The binder covers a patch of L-dopachrome isomerase from Pleocyemata where the target's N-terminus, several loops and its C-terminal stretch meet, mixing aromatic and aliphatic side chains with lysine and arginine. It is a helical minibinder of 66 residues. All structures here come from modelling, and every binding effect is predicted from them rather than measured.

Target sequence: MPILQITTNVPKEKVTPDVLTTLSKMIAEMLGKSEAYCMVHVVPDQLMTFGGTTEPCAVALFCSLGKLGVEENKSYAAKLYPYLETTLGIPSGRMYMSFRDMKTSEIGYKGTTFHEILGR

Starting binder: PDELFRELRRRLDEMDDLDVEAIMAIKHEFRRKIDQAVAHIPSEEERERVEDELYQRKVQILESYV

Modelled complex:
Amino acid sequence: MPILQITTNVPKEKVTPDVLTTLSKMIAEMLGKSEAYCMVHVVPDQLMTFGGTTEPCAVALFCSLGKLGVEENKSYAAKLYPYLETTLGIPSGRMYMSFRDMKTSEIGYKGTTFHEILGR
Amino acid sequence: PDELFRELRRRLDEMDDLDVEAIMAIKHEFRRKIDQAVAHIPSEEERERVEDELYQRKVQILESYV
């Protein structure tokens, strides 16, 4: 169920299909999960500021069923931030990333929730 | 119970396509195995507590595959 959503003022021309597929492989590998359940969503060309300026910036959301925690999230950030800076030009000091450990009851898939799919 | 969950992981690792139907079939199979494993516990309170712990561990293992 991993989801990485990145909202940014970077132009969409910089967001190539290679960026999307590479991020998908990265989150699958770092979480140890099947890529078949991973989603990457990049929303470019947005009206945004960071620190009161309009230079390249982003806000990101990283969701998973488990595999998140204090040390795990530090490791994920250490891999994602350099990649996004190198490929999209987003400085590491101009992006917030939220890590959300989701409950199975809060994620729907195939007409139901992961509470039904994975639960008792 | 460690042997049960080692078997669960082995079954999940061996599957080529871990779709929703396959996951639900395995969870129901292992729910029954958990129920059997705790059936010997005479105290209903203790049986329910142990069941909840084992179900939680089963769900955590399944979560790690999706």

Mutations always refer to the binder, and target residues are marked as such. Each design is built on, and compared with, the current lead, which is initially the starting binder.

## Design 1

Is I23F/Y55V/E63Y harmful or helpful to the complex with the target?

Prediction: Very harmful. In the current lead, I23 rests against target Y37, Y55 against target R120, and E63 against target L65, T104 and L118. The variant has no reliable pose. Two bulkier side chains and a smaller one plausibly spoil the fit, but the blame cannot be divided.

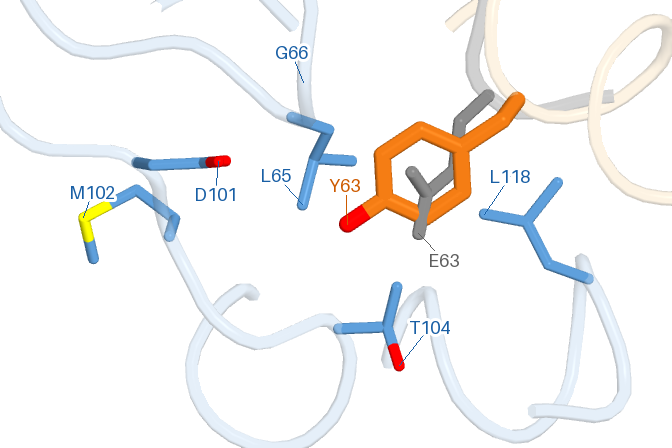
E63Y near target L65, T104 and L118, with the old side chain gray, the new one orange and target residues blue. Dashes in these pictures mark polar contacts in a single prediction; some don't hold up in repeat predictions, and the text doesn't count them.

## Design 2

Is L18R/K58T/V59I an upgrade?

Prediction: No, a downgrade. Loop residue L18 hydrogen-bonds to target Y37 through its backbone. In helix 3, K58 grazes the target's tail and V59 lies against target G119. The model cannot place the variant with confidence, so the cause stays open.

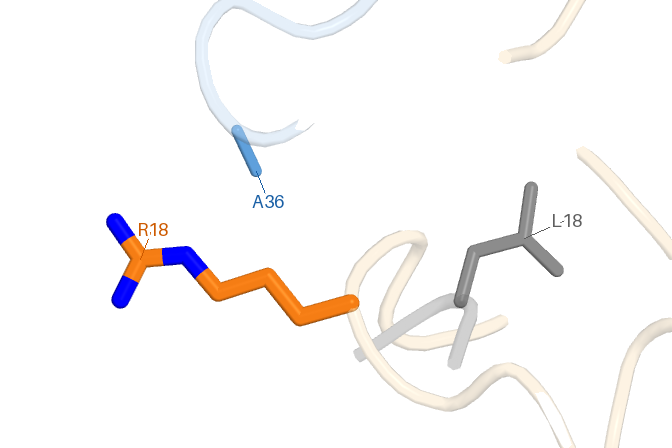
L18R near target A36, with the variant overlaid on the earlier design's pose.

## Design 3

Does I23Y/L62M/V66A gain or lose affinity relative to the current lead?

Prediction: It loses a great deal. Besides altering I23 and L62, which skims target L118, this design shortens the binder's last residue. V66 nestles among target Y37, F114 and L118, while its backbone bonds to target M1 and K33. No dependable pose emerges; alanine may leave that hydrophobic site underfilled.

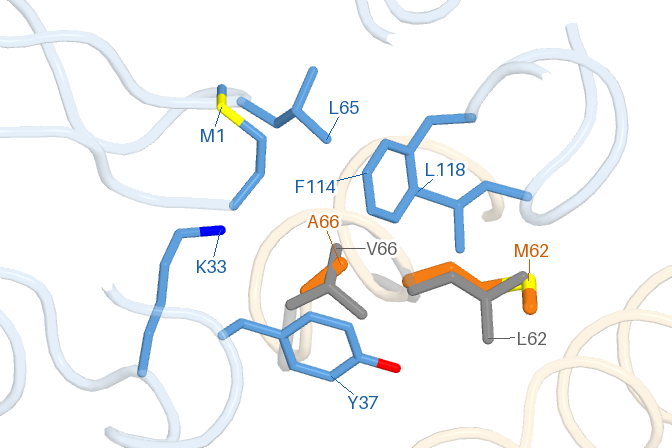
V66A and L62M beside target Y37, F114 and L118.

## Design 4

Does E63Q/Y65R give better affinity than the current lead?

Prediction: Yes, better affinity. Q63 keeps its backbone bond to target K33 and its packing with target L65 and L118. It gives up target T104 but adds a hydrogen bond to the backbone of target L65, perhaps because an amide can donate where a carboxylate cannot. Binder Y65 made only glancing contacts, whereas R65 forms a backbone-to-backbone bond with target S34. Either mutation may contribute, and both enter the current lead.

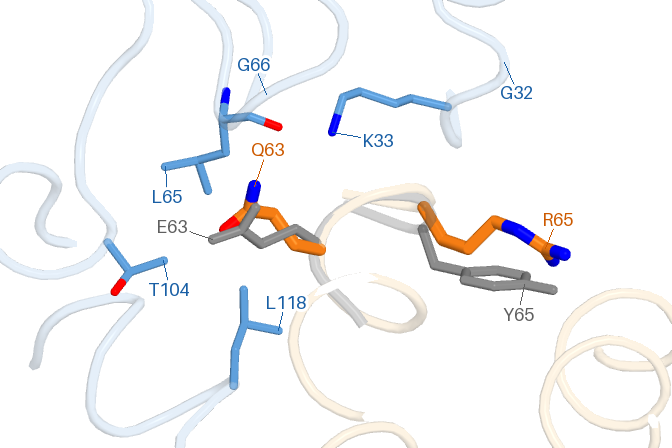
E63Q and Y65R near target K33, L65 and L118.

## Design 5

Gain, loss or no change from Y55P/L62M?

Prediction: A large loss. Both positions lie in helix 3, and the variant's placement is uncertain. Proline removes the ring that meets target R120 and lacks the backbone NH a helix needs. That makes it a natural suspect, though L62M is not cleared.

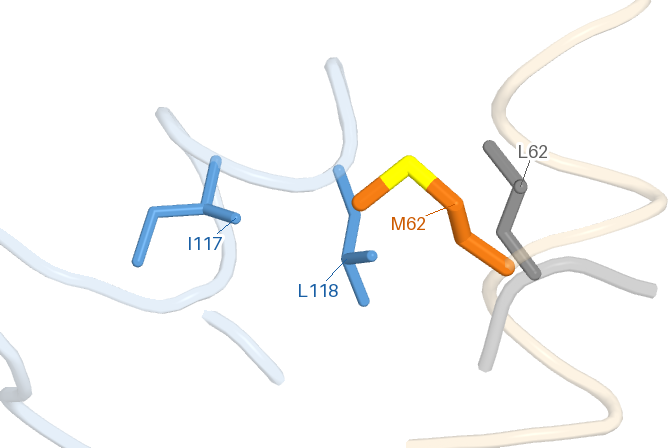
L62M next to target I117 and L118.

## Design 6

Does L18Y/Y55F/V66A help or harm the complex?

Prediction: It harms it badly. The loop near target Y37 gains a ring, the tyrosine at target R120 loses its hydroxyl, and V66 shrinks again. No trustworthy pose results. Sharing V66A with design 3 hints at its role without isolating it.

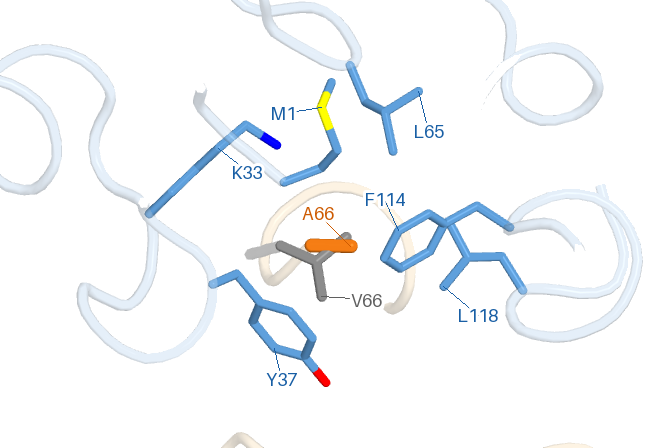
V66A among target M1, Y37, F114 and L118.

## Design 7

Is V20H/V66W an upgrade?

Prediction: No, a steep downgrade. V20, in helix 2, fits against target Y109, K110 and I117, and its backbone bonds to target Y37. Polar histidine and bulky tryptophan each replace a compact, well-packed valine. The complex is no longer confidently modelled, and crowding is a plausible reason.

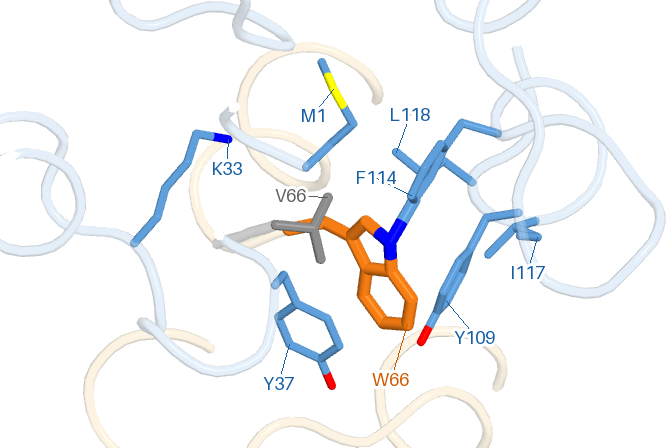
V66W near target Y37, Y109, F114 and L118.

## Design 8

Does M24F/S64W/V66N gain or lose affinity?

Prediction: It loses heavily. Flexible M24, which leans on target I117, becomes a rigid ring, as does S64 at the fringe near target K33 and K67. Asparagine brings a polar group to the hydrophobic site of V66. Without a settled pose, any of these could be responsible.

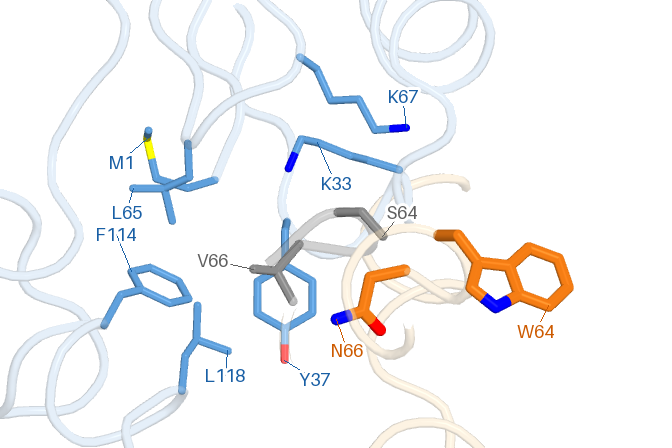
V66N and S64W near target K33, K67 and F114, with the variant overlaid on the earlier design's pose.

## Design 9

Does R65N/V66Y improve on the current lead's affinity?

Prediction: No, much poorer affinity. R65 bonds to target S34 through its backbone, which asparagine could in principle also do, but the model finds no convincing arrangement. Smaller, larger and polar replacements for V66 have all accompanied large losses. This suggests a need for valine's size and hydrophobicity, although each came with other mutations.

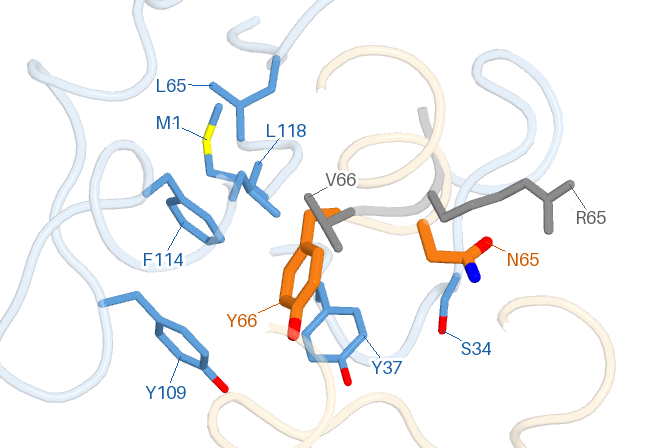
V66Y and R65N near target S34, Y37 and F114.

## Design 10

Gain, loss or no change from D19M/R31N?

Prediction: Loss. M19 only brushes target Y37, as D19 did, while N31 drops the contact that R31 made with target R120 from helix 2. Binder K27, K58 and Q63 also lose their hydrogen bonds to the backbone of target I117, R120 and L65, respectively. The interface appears to loosen beyond the mutated sites.

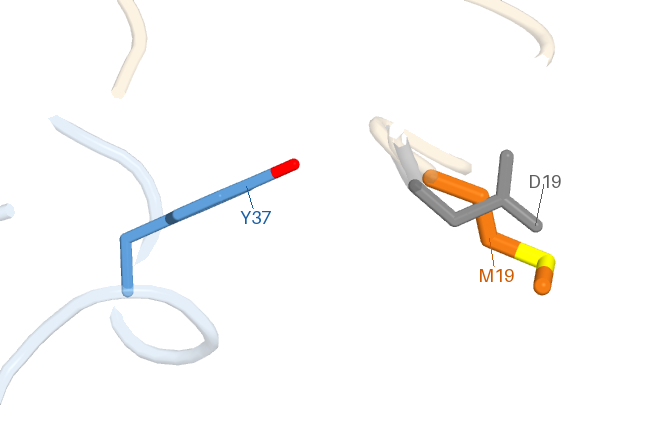
D19M beside target Y37.

## Design 11

Is K58R/V59A harmful or helpful?

Prediction: Helpful. K58 hydrogen-bonded to the backbone of target R120, whereas R58 merely skims target G119. Meanwhile A59 packs against target R120, which V59 only grazed in the current lead. A smaller side chain may let the target's tail settle closer, which would also fit the loss in the design containing V59I. Neither mutation is tested alone, and both are carried forward.

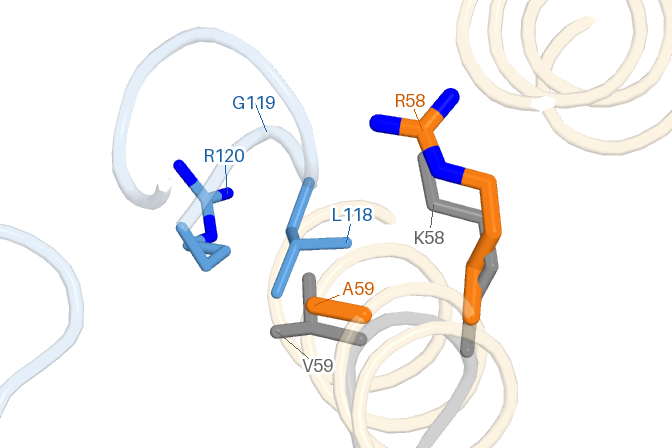
V59A and K58R alongside target L118, G119 and R120.

## Design 12

Is K27N/Q63E an upgrade?

Prediction: No, a major downgrade. K27, in helix 2, bonds to the backbone of target E116 and I117 and lies against target L118. The shorter N27 keeps only the I117 bond. E63 loses the bond to target L65, consistent with the need for a donor inferred from design 4. Packing against target I117 also passes from binder M24 to I23.

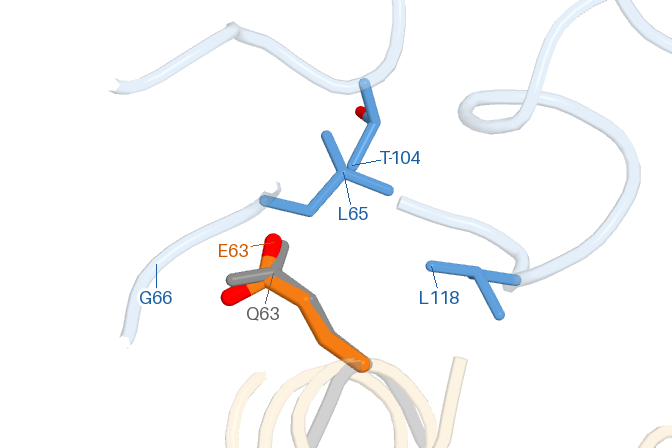
Q63E near target L65, T104 and L118.

## Design 13

Does L62Y/S64Q gain or lose affinity?

Prediction: It loses substantially. L62 lightly touches target L118, and S64 sits at the edge of target G32, K33 and K67. Both grow, and the pose becomes unreliable. Such faint contacts do not explain the size of the loss, though there may be little spare room here.

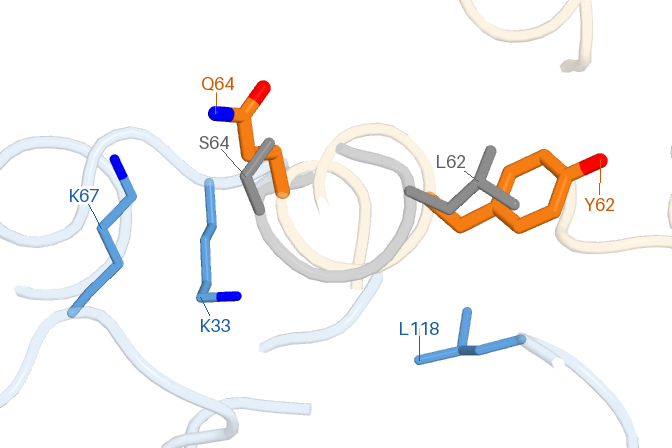
S64Q and L62Y near target K33, K67 and L118.

## Design 14

Does D2E/E44G give better affinity than the current lead?

Prediction: No, about equal affinity. Position 2 in helix 1 and position 44 in helix 3 make no lasting contact with the target before or after, which probably explains the tolerance. Neither mutation is kept.

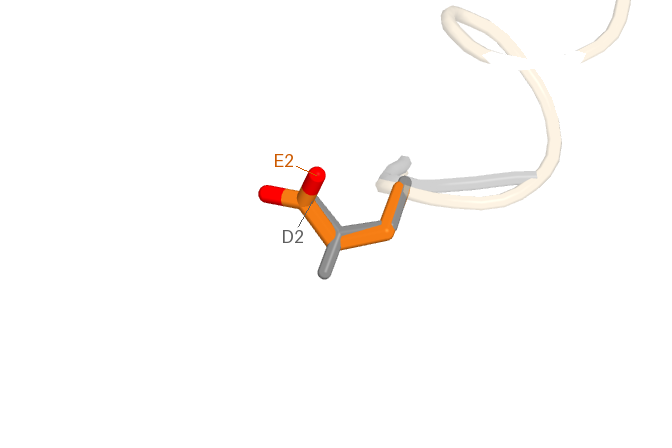
D2E, with no target residue close enough to be drawn.

## Design 15

Gain, loss or no change from D19S/E21P/F30Y?

Prediction: Essentially no change. S19 grazes target Y37 just as D19 does, and helix 2 positions 21 and 30 lack steady target contacts in either version. The current lead stays.

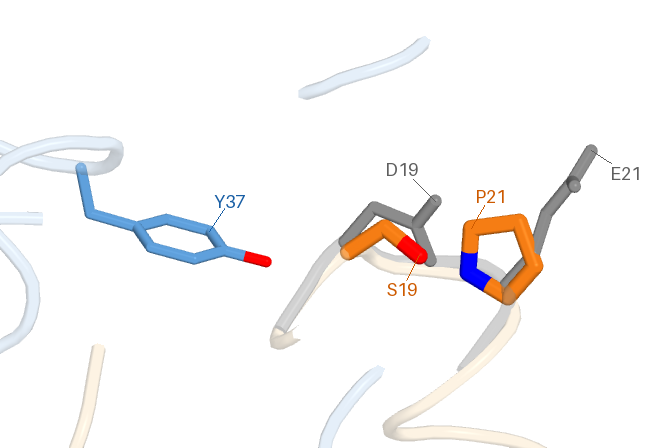
D19S and E21P near target Y37.

## Design 16

Is D19S/K27R/H28D harmful or helpful to the complex?

Prediction: Helpful. R27 retains the bond to the backbone of target E116 and the packing with target L118, but loses the bond to target I117. Like lysine, and unlike asparagine, it offers a long, positively charged donor. S19 still only brushes target Y37, and position 28 stays off the interface. The contacts do not account for the gain, and all three mutations are kept.

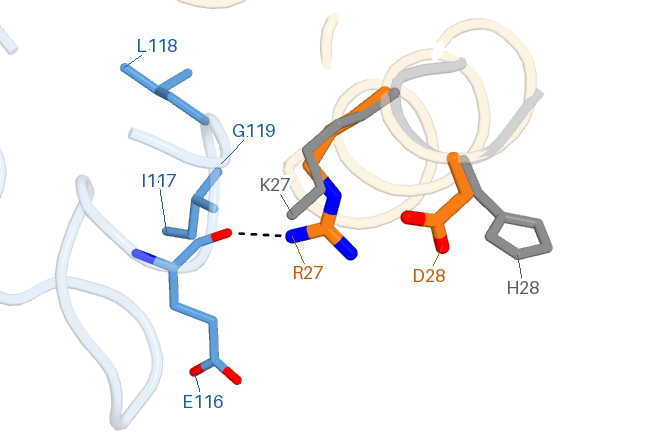
K27R and H28D near target E116, I117 and L118.

## What the target wants

Design 16 is the best overall and is predicted to bind far better than the start, with a confidently modelled interface. It carries D19S/K27R/H28D/K58R/V59A/E63Q/Y65R.

Final binder: PDELFRELRRRLDEMDDLSVEAIMAIRDEFRRKIDQAVAHIPSEEERERVEDELYQRRAQILQSRV

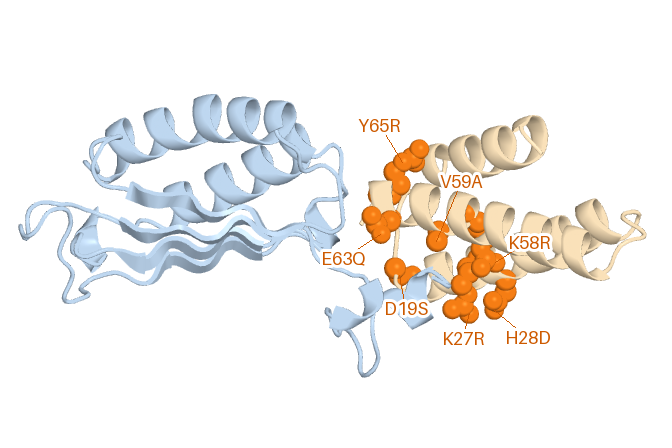
The final complex, with the target pale blue, the binder pale orange and side chains that differ from the start as orange spheres.

The predictions favor compact hydrophobic residues against the target's nonpolar patch: binder V66 at target Y37, F114 and L118, and V20 at target Y109, K110 and I117. M24 and L62 add packing on target I117 and L118. Backbone bonds from binder L18, V20, Q63, R65 and V66 help hold this arrangement.

They also favor side chains that donate hydrogen bonds to the target's backbone: glutamine at binder position 63 and a long basic residue at 27. Target R120 is met by a salt bridge from binder D52 and by packing from Y55, Q56 and a small A59. In the final model, binder E21 also pairs with target K110.

Because every design combines mutations, the cautions are inferences. The predictions argue against replacing V66, Y55 or L62, adding bulk at 20, 23, 24 or 64, shortening 27 or 31, and returning a negative charge to 63.